Scientist: The target is a YlxR family protein. Where does the minibinder sit on it?

Colleague: On a surface where the target's last helix meets a short helix and neighbouring strands and loops. All structures and binding effects discussed here are computed, not measured.

Scientist: The target sequence is: MVERERIRHATSSAVAHRGLRTCVGCRSRADRSELLRVAAVAGDDGWSVVLNVRGCLPGRGAWLHPDLQCLDKAVKRRALSRAFPVTHSREIDVRPLRDSICEITARLMN

The starting binder is: MSPEFEMLRALFYRFERRARRMSPEERRRALREFAEKWRRIAEREAARGGPSAGEMRALAEALERSGSPEEMFAGMRRVFEEYERQ

Co-folded model of the target and the binder:
């Protein structure tokens, strides 16, 4: 009777539907597979940002392109403090994440 | 799971997105260069051992195949998708 087959737009909706995230550095939307997941961790003297491999670390994550320029943009606009409310907008030490990205890149290229 | 594999995963998807915007000739050349470089990297990381050595080996093996660019991407994507399920 009435055609009932729901005709869907094909491919791009499925990709966008499942996994778009916003890079906290450059603010571009990208599939989460293009992005690194990062998390804040508490230490003795405050908060640090680290790669959250496998999402094992507690708390809300943030997403970042795998390059230092997006990290620098995120720091400049204080996007990491907003992404991690438990820090109460205090300064967050980004050196562990920066060092990880630098070290991993050097190891992969050497 | 290793941070190096996570970094490769993110860089792979960024390359794949850029490659879709290339002409067929540019894409074929870029994929050959990508495959040569990344196979060596994955083999090196697999040889170092660690929590993702098996995944790095699988990635290197996917890159060794001759075939169309689509087949190479499908193979690499399956390796990364399996990683995501863990």
């Amino acid at each position: 009777m009435v055609e009932r087959e729901r005709i869907r737009h094909a491919t791009s909706s499925a990709v966008a539907h499942r996994g778009l995230r916003t890079c906290v550095g450059c603010r571009s939307r990208a599939d989460r597979s293009e992005l690194l997941r990062v998390a804040a961790v508490a230490g003795d003297d405050g908060w640090s940002v680290v790669l959250n491999v496998r999402g094992c670390l507690p708390g809300r994550g943030a997403w970042l392109h795998p390059d230092l320029q997006c990290l620098d943009k995120a720091v400049k606009r204080r996007a990491l403090s907003r992404a991690f409310p438990v820090t109460h907008s205090r300064e967050i030490d980004v050196r562990p994440l920066r060092d990880s990205i630098c070290e991993i890149t050097a190891r992969l290229m050497n | 799971m290793s941070p190096e594999f996570e970094m490769l995963r993110a860089l792979f998807y960024r390359f794949e997105r850029r490659a879709r915007r290339m002409s067929p000739e540019e894409r074929r050349r870029a994929l050959r260069e990508f495959a040569e470089k990344w196979r060596r990297i994955a083999e090196r990381e697999a040889a170092r051992g660690g929590p993702s050595a098996g995944e790095m080996r699988a990635l290197a093996e996917a890159l060794e195949r001759s075939g169309s660019p689509e087949e190479m991407f499908a193979g690499m994507r399956r390796v990364f998708e399996e990683y995501e399920r863990q």

What does I41V do?

Colleague: It is predicted to be neutral, so the baseline stays. Valine is one carbon smaller, but like isoleucine it reaches target L108 from the binder's second helix.

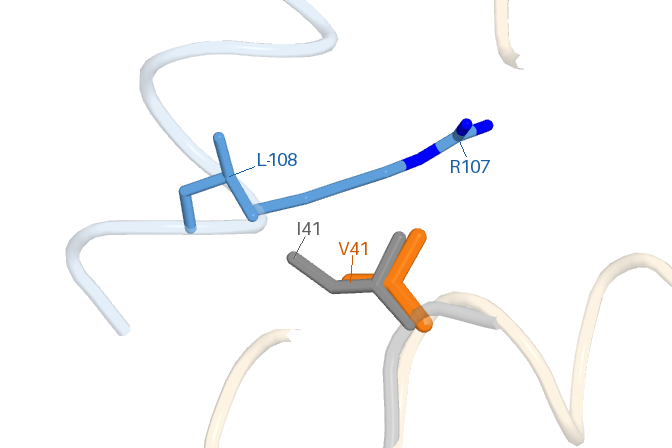
I41V near R107 and L108, with the old binder overlaid on the new pose, the old side chain gray, the new orange and target residues blue. Dashes in these pictures mark polar contacts in a single prediction; the discussion ignores those that don't recur across predictions.

Scientist: And A35V+W38K?

Colleague: That mutant scores above the baseline and replaces it. In the second helix, position 35 makes no lasting target contact either way, nor does W38, but K38 hydrogen-bonds to the backbone of target L108. Binder R44 gains a bond to target R107's backbone, while M1 leaves target V53. The new bonds may help, though neither edit is tested alone.

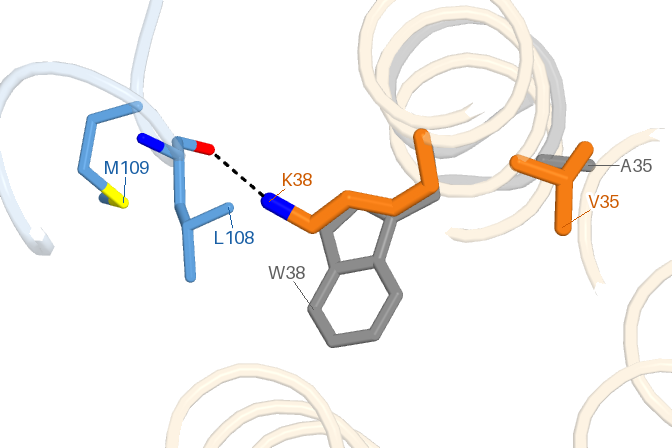
W38K and A35V with target L108 and M109.

Scientist: What about P3I+K38R?

Colleague: It is predicted to impair binding. In the first helix, I3 keeps proline's contact with target V53 and adds I104, but binder E4 and M7 lose target I104 and I101, respectively. R38 also lacks lysine's backbone bond, so either edit could be responsible.

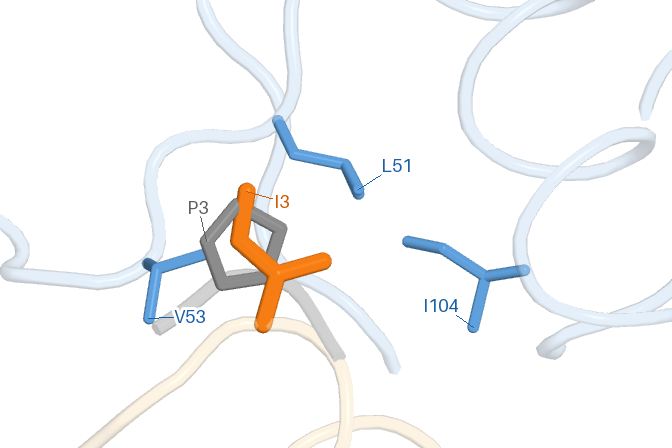
P3I with target L51, V53 and I104.

Scientist: How does F5M fare?

Colleague: It brings a predicted gain and joins the baseline. Neither side chain at this first-helix position holds a target contact, and binder M7 and R9 stop resting against target I101 and S33, respectively. The contacts don't explain the gain.

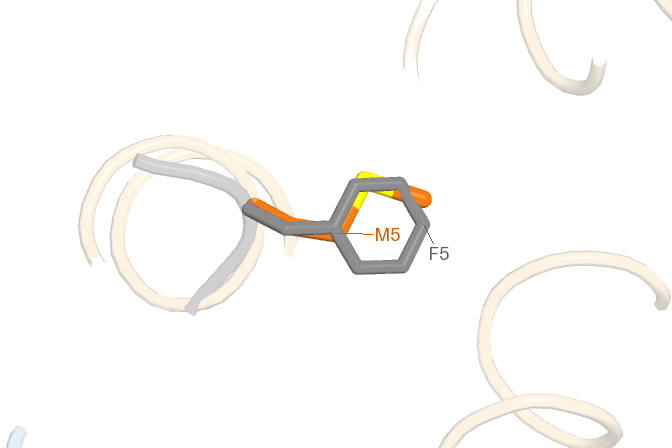
F5M, with no target residue near enough to draw.

Scientist: And F34Y?

Colleague: It scores level with the baseline and isn't kept. Both rings, on the second helix, stay off the interface. Elsewhere, binder R14 and R44 gain contacts with target E34 and N110, while M7 loses target L108.

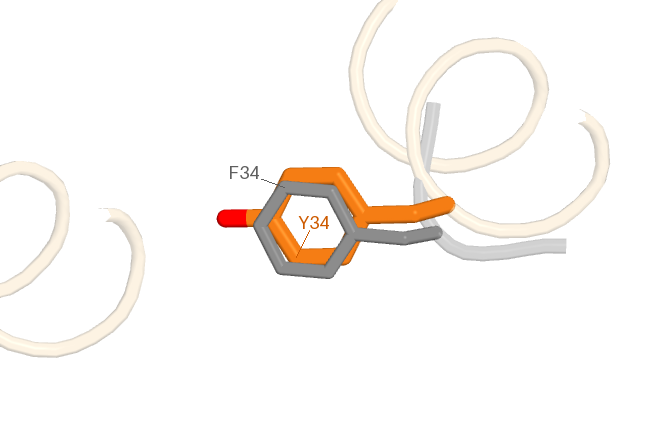
F34Y, with no target residue within drawing range.

Scientist: What happens with A10E?

Colleague: A large predicted loss. The first-helix alanine nestles against target L35 and P66, whereas the mutant cannot be placed reliably on the target. Glutamate is probably too long and too charged for that spot.

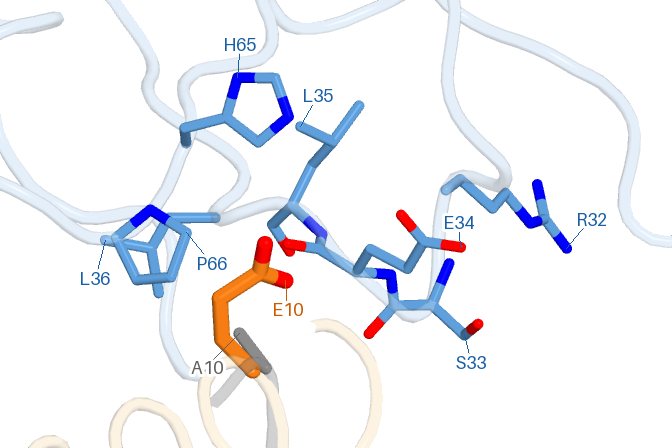
A10E overlaid on the earlier pose, with target R32 through L36, H65 and P66.

Scientist: And Y13E+L31F+K37R?

Colleague: It scores far below the baseline. In the first helix, E13 touches target S33 and E34 as tyrosine does. In the second, position 31 stays off the interface and position 37 still only grazes target M109. Binder E45 loses target L108, though other contacts appear. Repulsion between E13 and target E34 is plausible, but this mutant can't separate the edits.

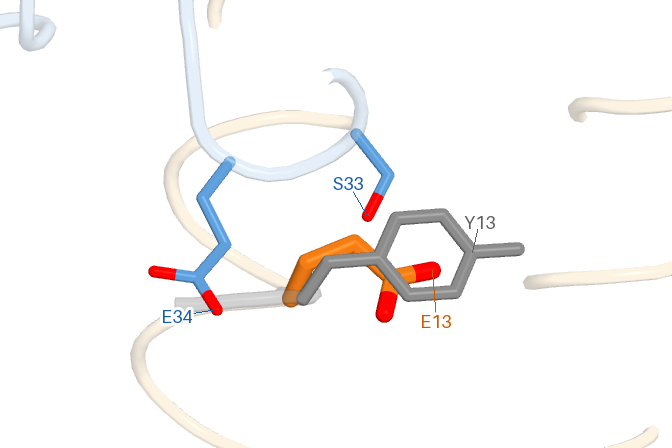
Y13E with target S33 and E34.

Scientist: What about Y13E alone?

Colleague: It is predicted to be deleterious, though less severely. Contact with target S33 and E34 persists, and binder R14 also reaches E34, so the likely cost is trading a broad ring for an acid beside another acid. L31F, K37R or both apparently add to the triple mutant's loss.

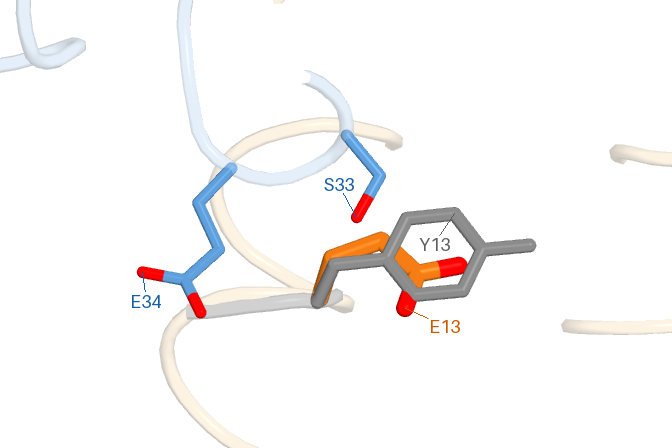
Y13E alone, beside target S33 and E34.

Scientist: What does E6M do?

Colleague: It scores below the baseline. This first-helix side chain switches from target V53 to L51. Methionine against leucine looks chemically reasonable, so the contacts leave the loss unexplained.

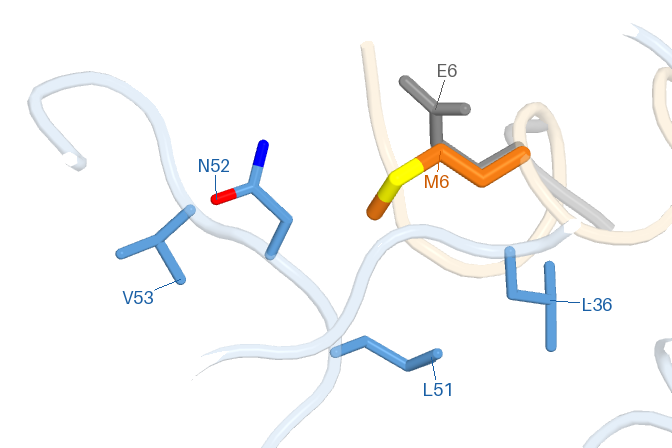
E6M with target L36, L51, N52 and V53.

Scientist: And R9I?

Colleague: It is predicted to impair binding greatly. From the first helix, arginine hydrogen-bonds to the backbone of target S33 and L35. Isoleucine's side chain can't donate such bonds and merely brushes S33, which probably explains the loss. Binder E45 also loses target L108, and new contacts from R14 and R44 don't compensate.

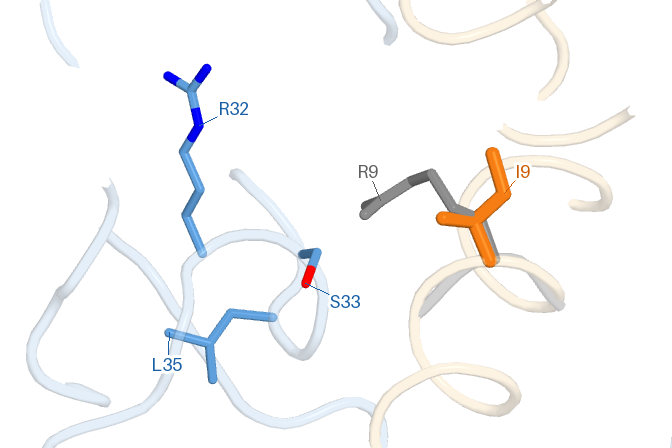
R9I with target R32, S33 and L35.

Scientist: How about E6W?

Colleague: There is little predicted change, so E6 stays. Tryptophan keeps the contact with target V53 and adds a hydrogen bond to its backbone. Binder R9 settles against target S33 but loses its bond to L35, so the changes may cancel.

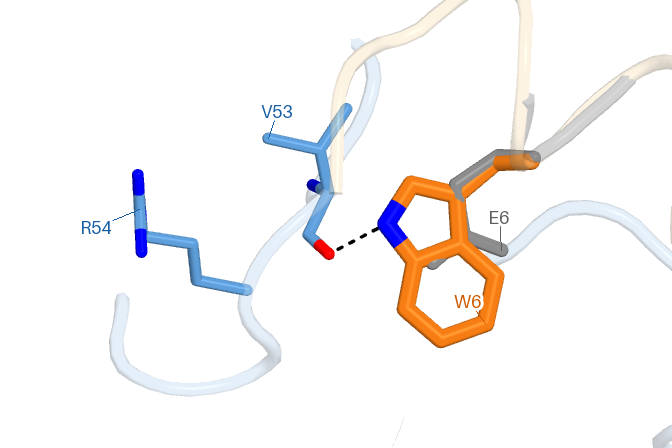
E6W with target V53 and R54.

Scientist: And L31R+I41V?

Colleague: That is a predicted loss. Position 31 remains off the interface and V41 still meets target L108. Binder K38 regains its bond to that leucine, while M7 and E45 lose touch with it. Since I41V alone is neutral in the starting design, suspicion falls on L31R, which may disturb the binder's own packing.

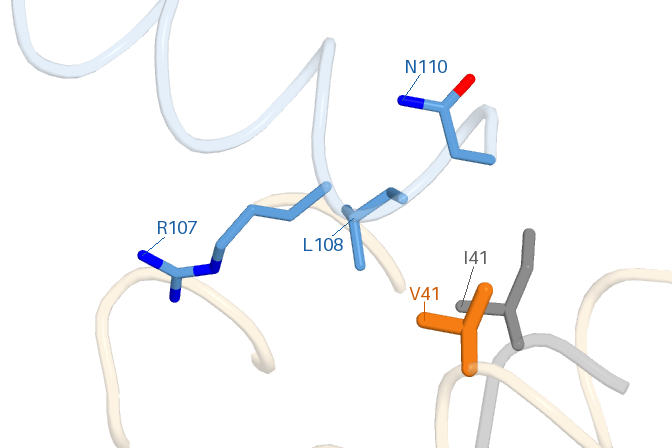
I41V with target R107, L108 and N110.

Scientist: What about E4M+R18Q+I41V?

Colleague: It is predicted to improve binding, and all three edits enter the baseline. In the first helix, M4 gives up glutamate's salt bridge to target R107, still lies against I104 and R107, and adds L108. Position 18 has no lasting target contact either way, and V41 keeps target L108. Binder K37 and K38 gain contacts with target M109 and L108, M7 trades target L108 for I101, and R14 and E45 lose target H65 and L108. Methionine plausibly suits this hydrophobic patch, but its contribution isn't isolated.

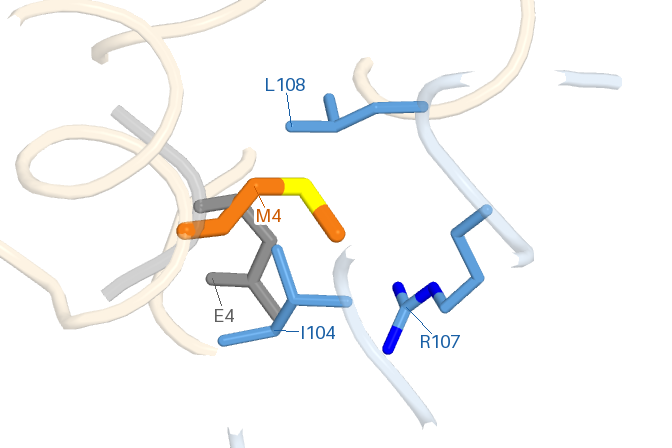
E4M with target I104, R107 and L108.

Scientist: And R14E+K37R+V79Y?

Colleague: The mutant scores below the baseline. In the first helix, R14 leans on target P66 and forms a salt bridge with D67, whereas E14 pairs with target R4 instead. R37 preserves lysine's contacts with target M109, and position 79, in the fourth helix, stays off the interface. The charge reversal is the likeliest cause, though it isn't tested alone.

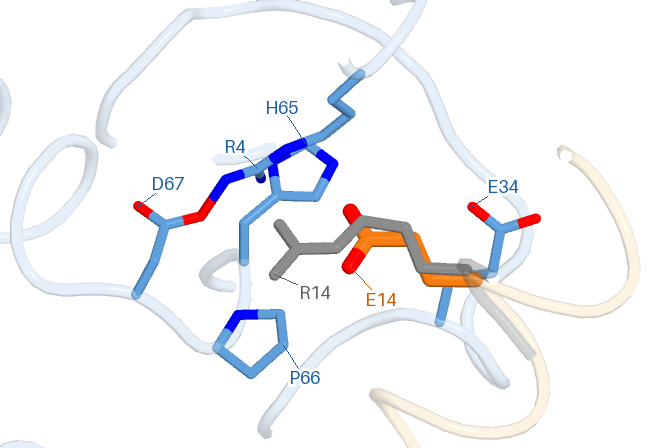
R14E with target R4, P66 and D67.

Scientist: What does M4E+R44L do?

Colleague: It is predicted to be deleterious. E4 recovers the salt bridge to target R107 but loses L108. In the second helix, leucine can't make R44's bonds to the backbone of target R107 and N110, and binder K37 lets go of target M109. Both edits could contribute.

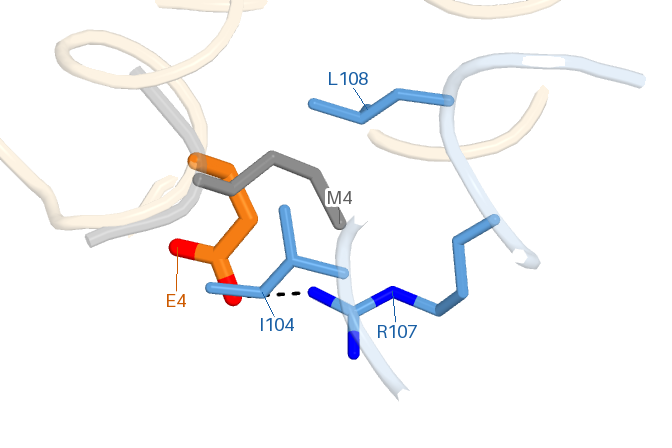
M4E with target I104, R107 and L108.

Scientist: And M4S+M7E+A10V?

Colleague: It scores far below the baseline, in a different pose. S4 abandons methionine's patch on the target's last helix and only skims L51. M7 lies among target L36, P66, I101 and I104, whereas E7 meets L51 and I104, near the like-charged target E103. Position 10 trades target E34 for L36 and keeps P66. Putting charge into a hydrophobic site is probably costly, but the shifted pose obscures each edit's share.

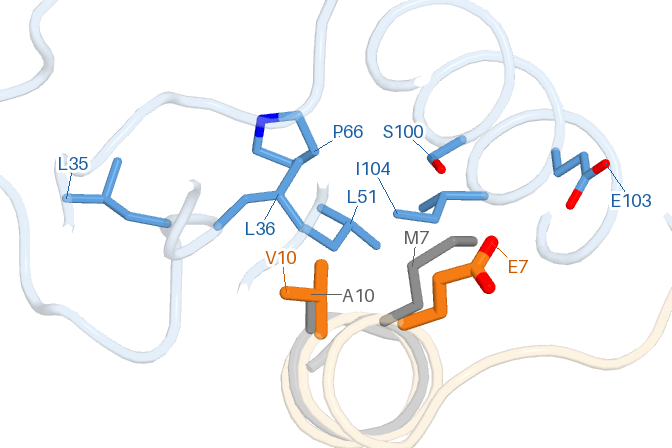
M7E and A10V, with the old binder overlaid on the new pose, near target L36, L51, P66, E103 and I104.

Scientist: How about Y13Q+R44M?

Colleague: A predicted loss. Q13 still touches target S33 and E34, but without a ring. M44 hardly reaches target N110 and lacks arginine's backbone bonds, and binder K37 and K38 lose theirs too. That fits a preference for tyrosine at 13, arginine at 44, or both.

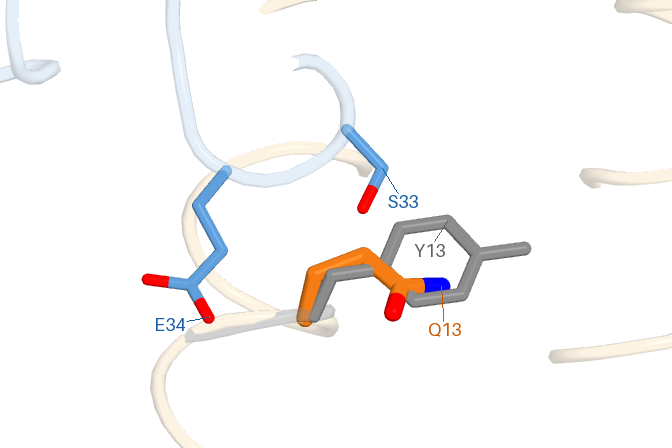
Y13Q with target S33 and E34.

Scientist: Which design is best overall?

Colleague: The one carrying E4M+F5M+R18Q+A35V+W38K+I41V. It scores far above the start, and its interface is predicted with confidence. Its sequence is: MSPMMEMLRALFYRFERQARRMSPEERRRALREFVEKKRRVAEREAARGGPSAGEMRALAEALERSGSPEEMFAGMRRVFEEYERQ

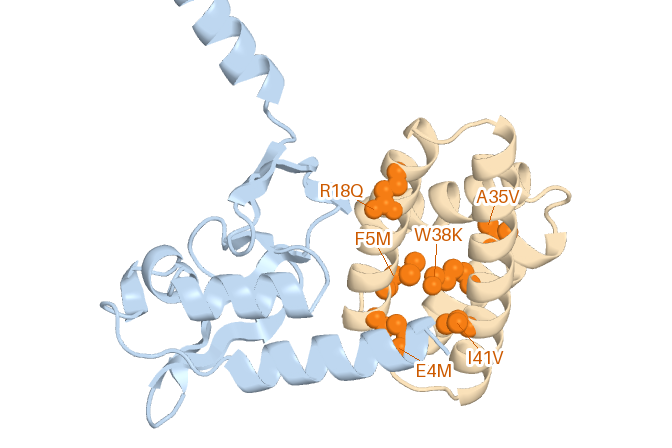
The final complex, with the target pale blue, the binder pale orange and side chains that differ from the start as orange spheres.

Scientist: So what does this target want from a binder?

Colleague: The predictions favor a first helix with a hydrophobic face: M4, M7, L8 and L11 covering target L36, P66, I101, I104 and L108, with a small alanine at 10. Around that face, they favor R9 bonding to the backbone of target S33 and L35, a tyrosine ring at 13, and positive residues facing the target's acids, R14 with D67 and R17 with E34.

On the second helix, they favor valine or isoleucine at 41 against target L108, and long hydrogen-bond donors, K37, K38 and R44, reaching the backbone of the target's final residues.

They disfavor acids at binder positions 10 and 13, and isoleucine in place of R9. Combined edits also argue, less certainly, against acids at 7 and 14 and nonpolar replacements for R44.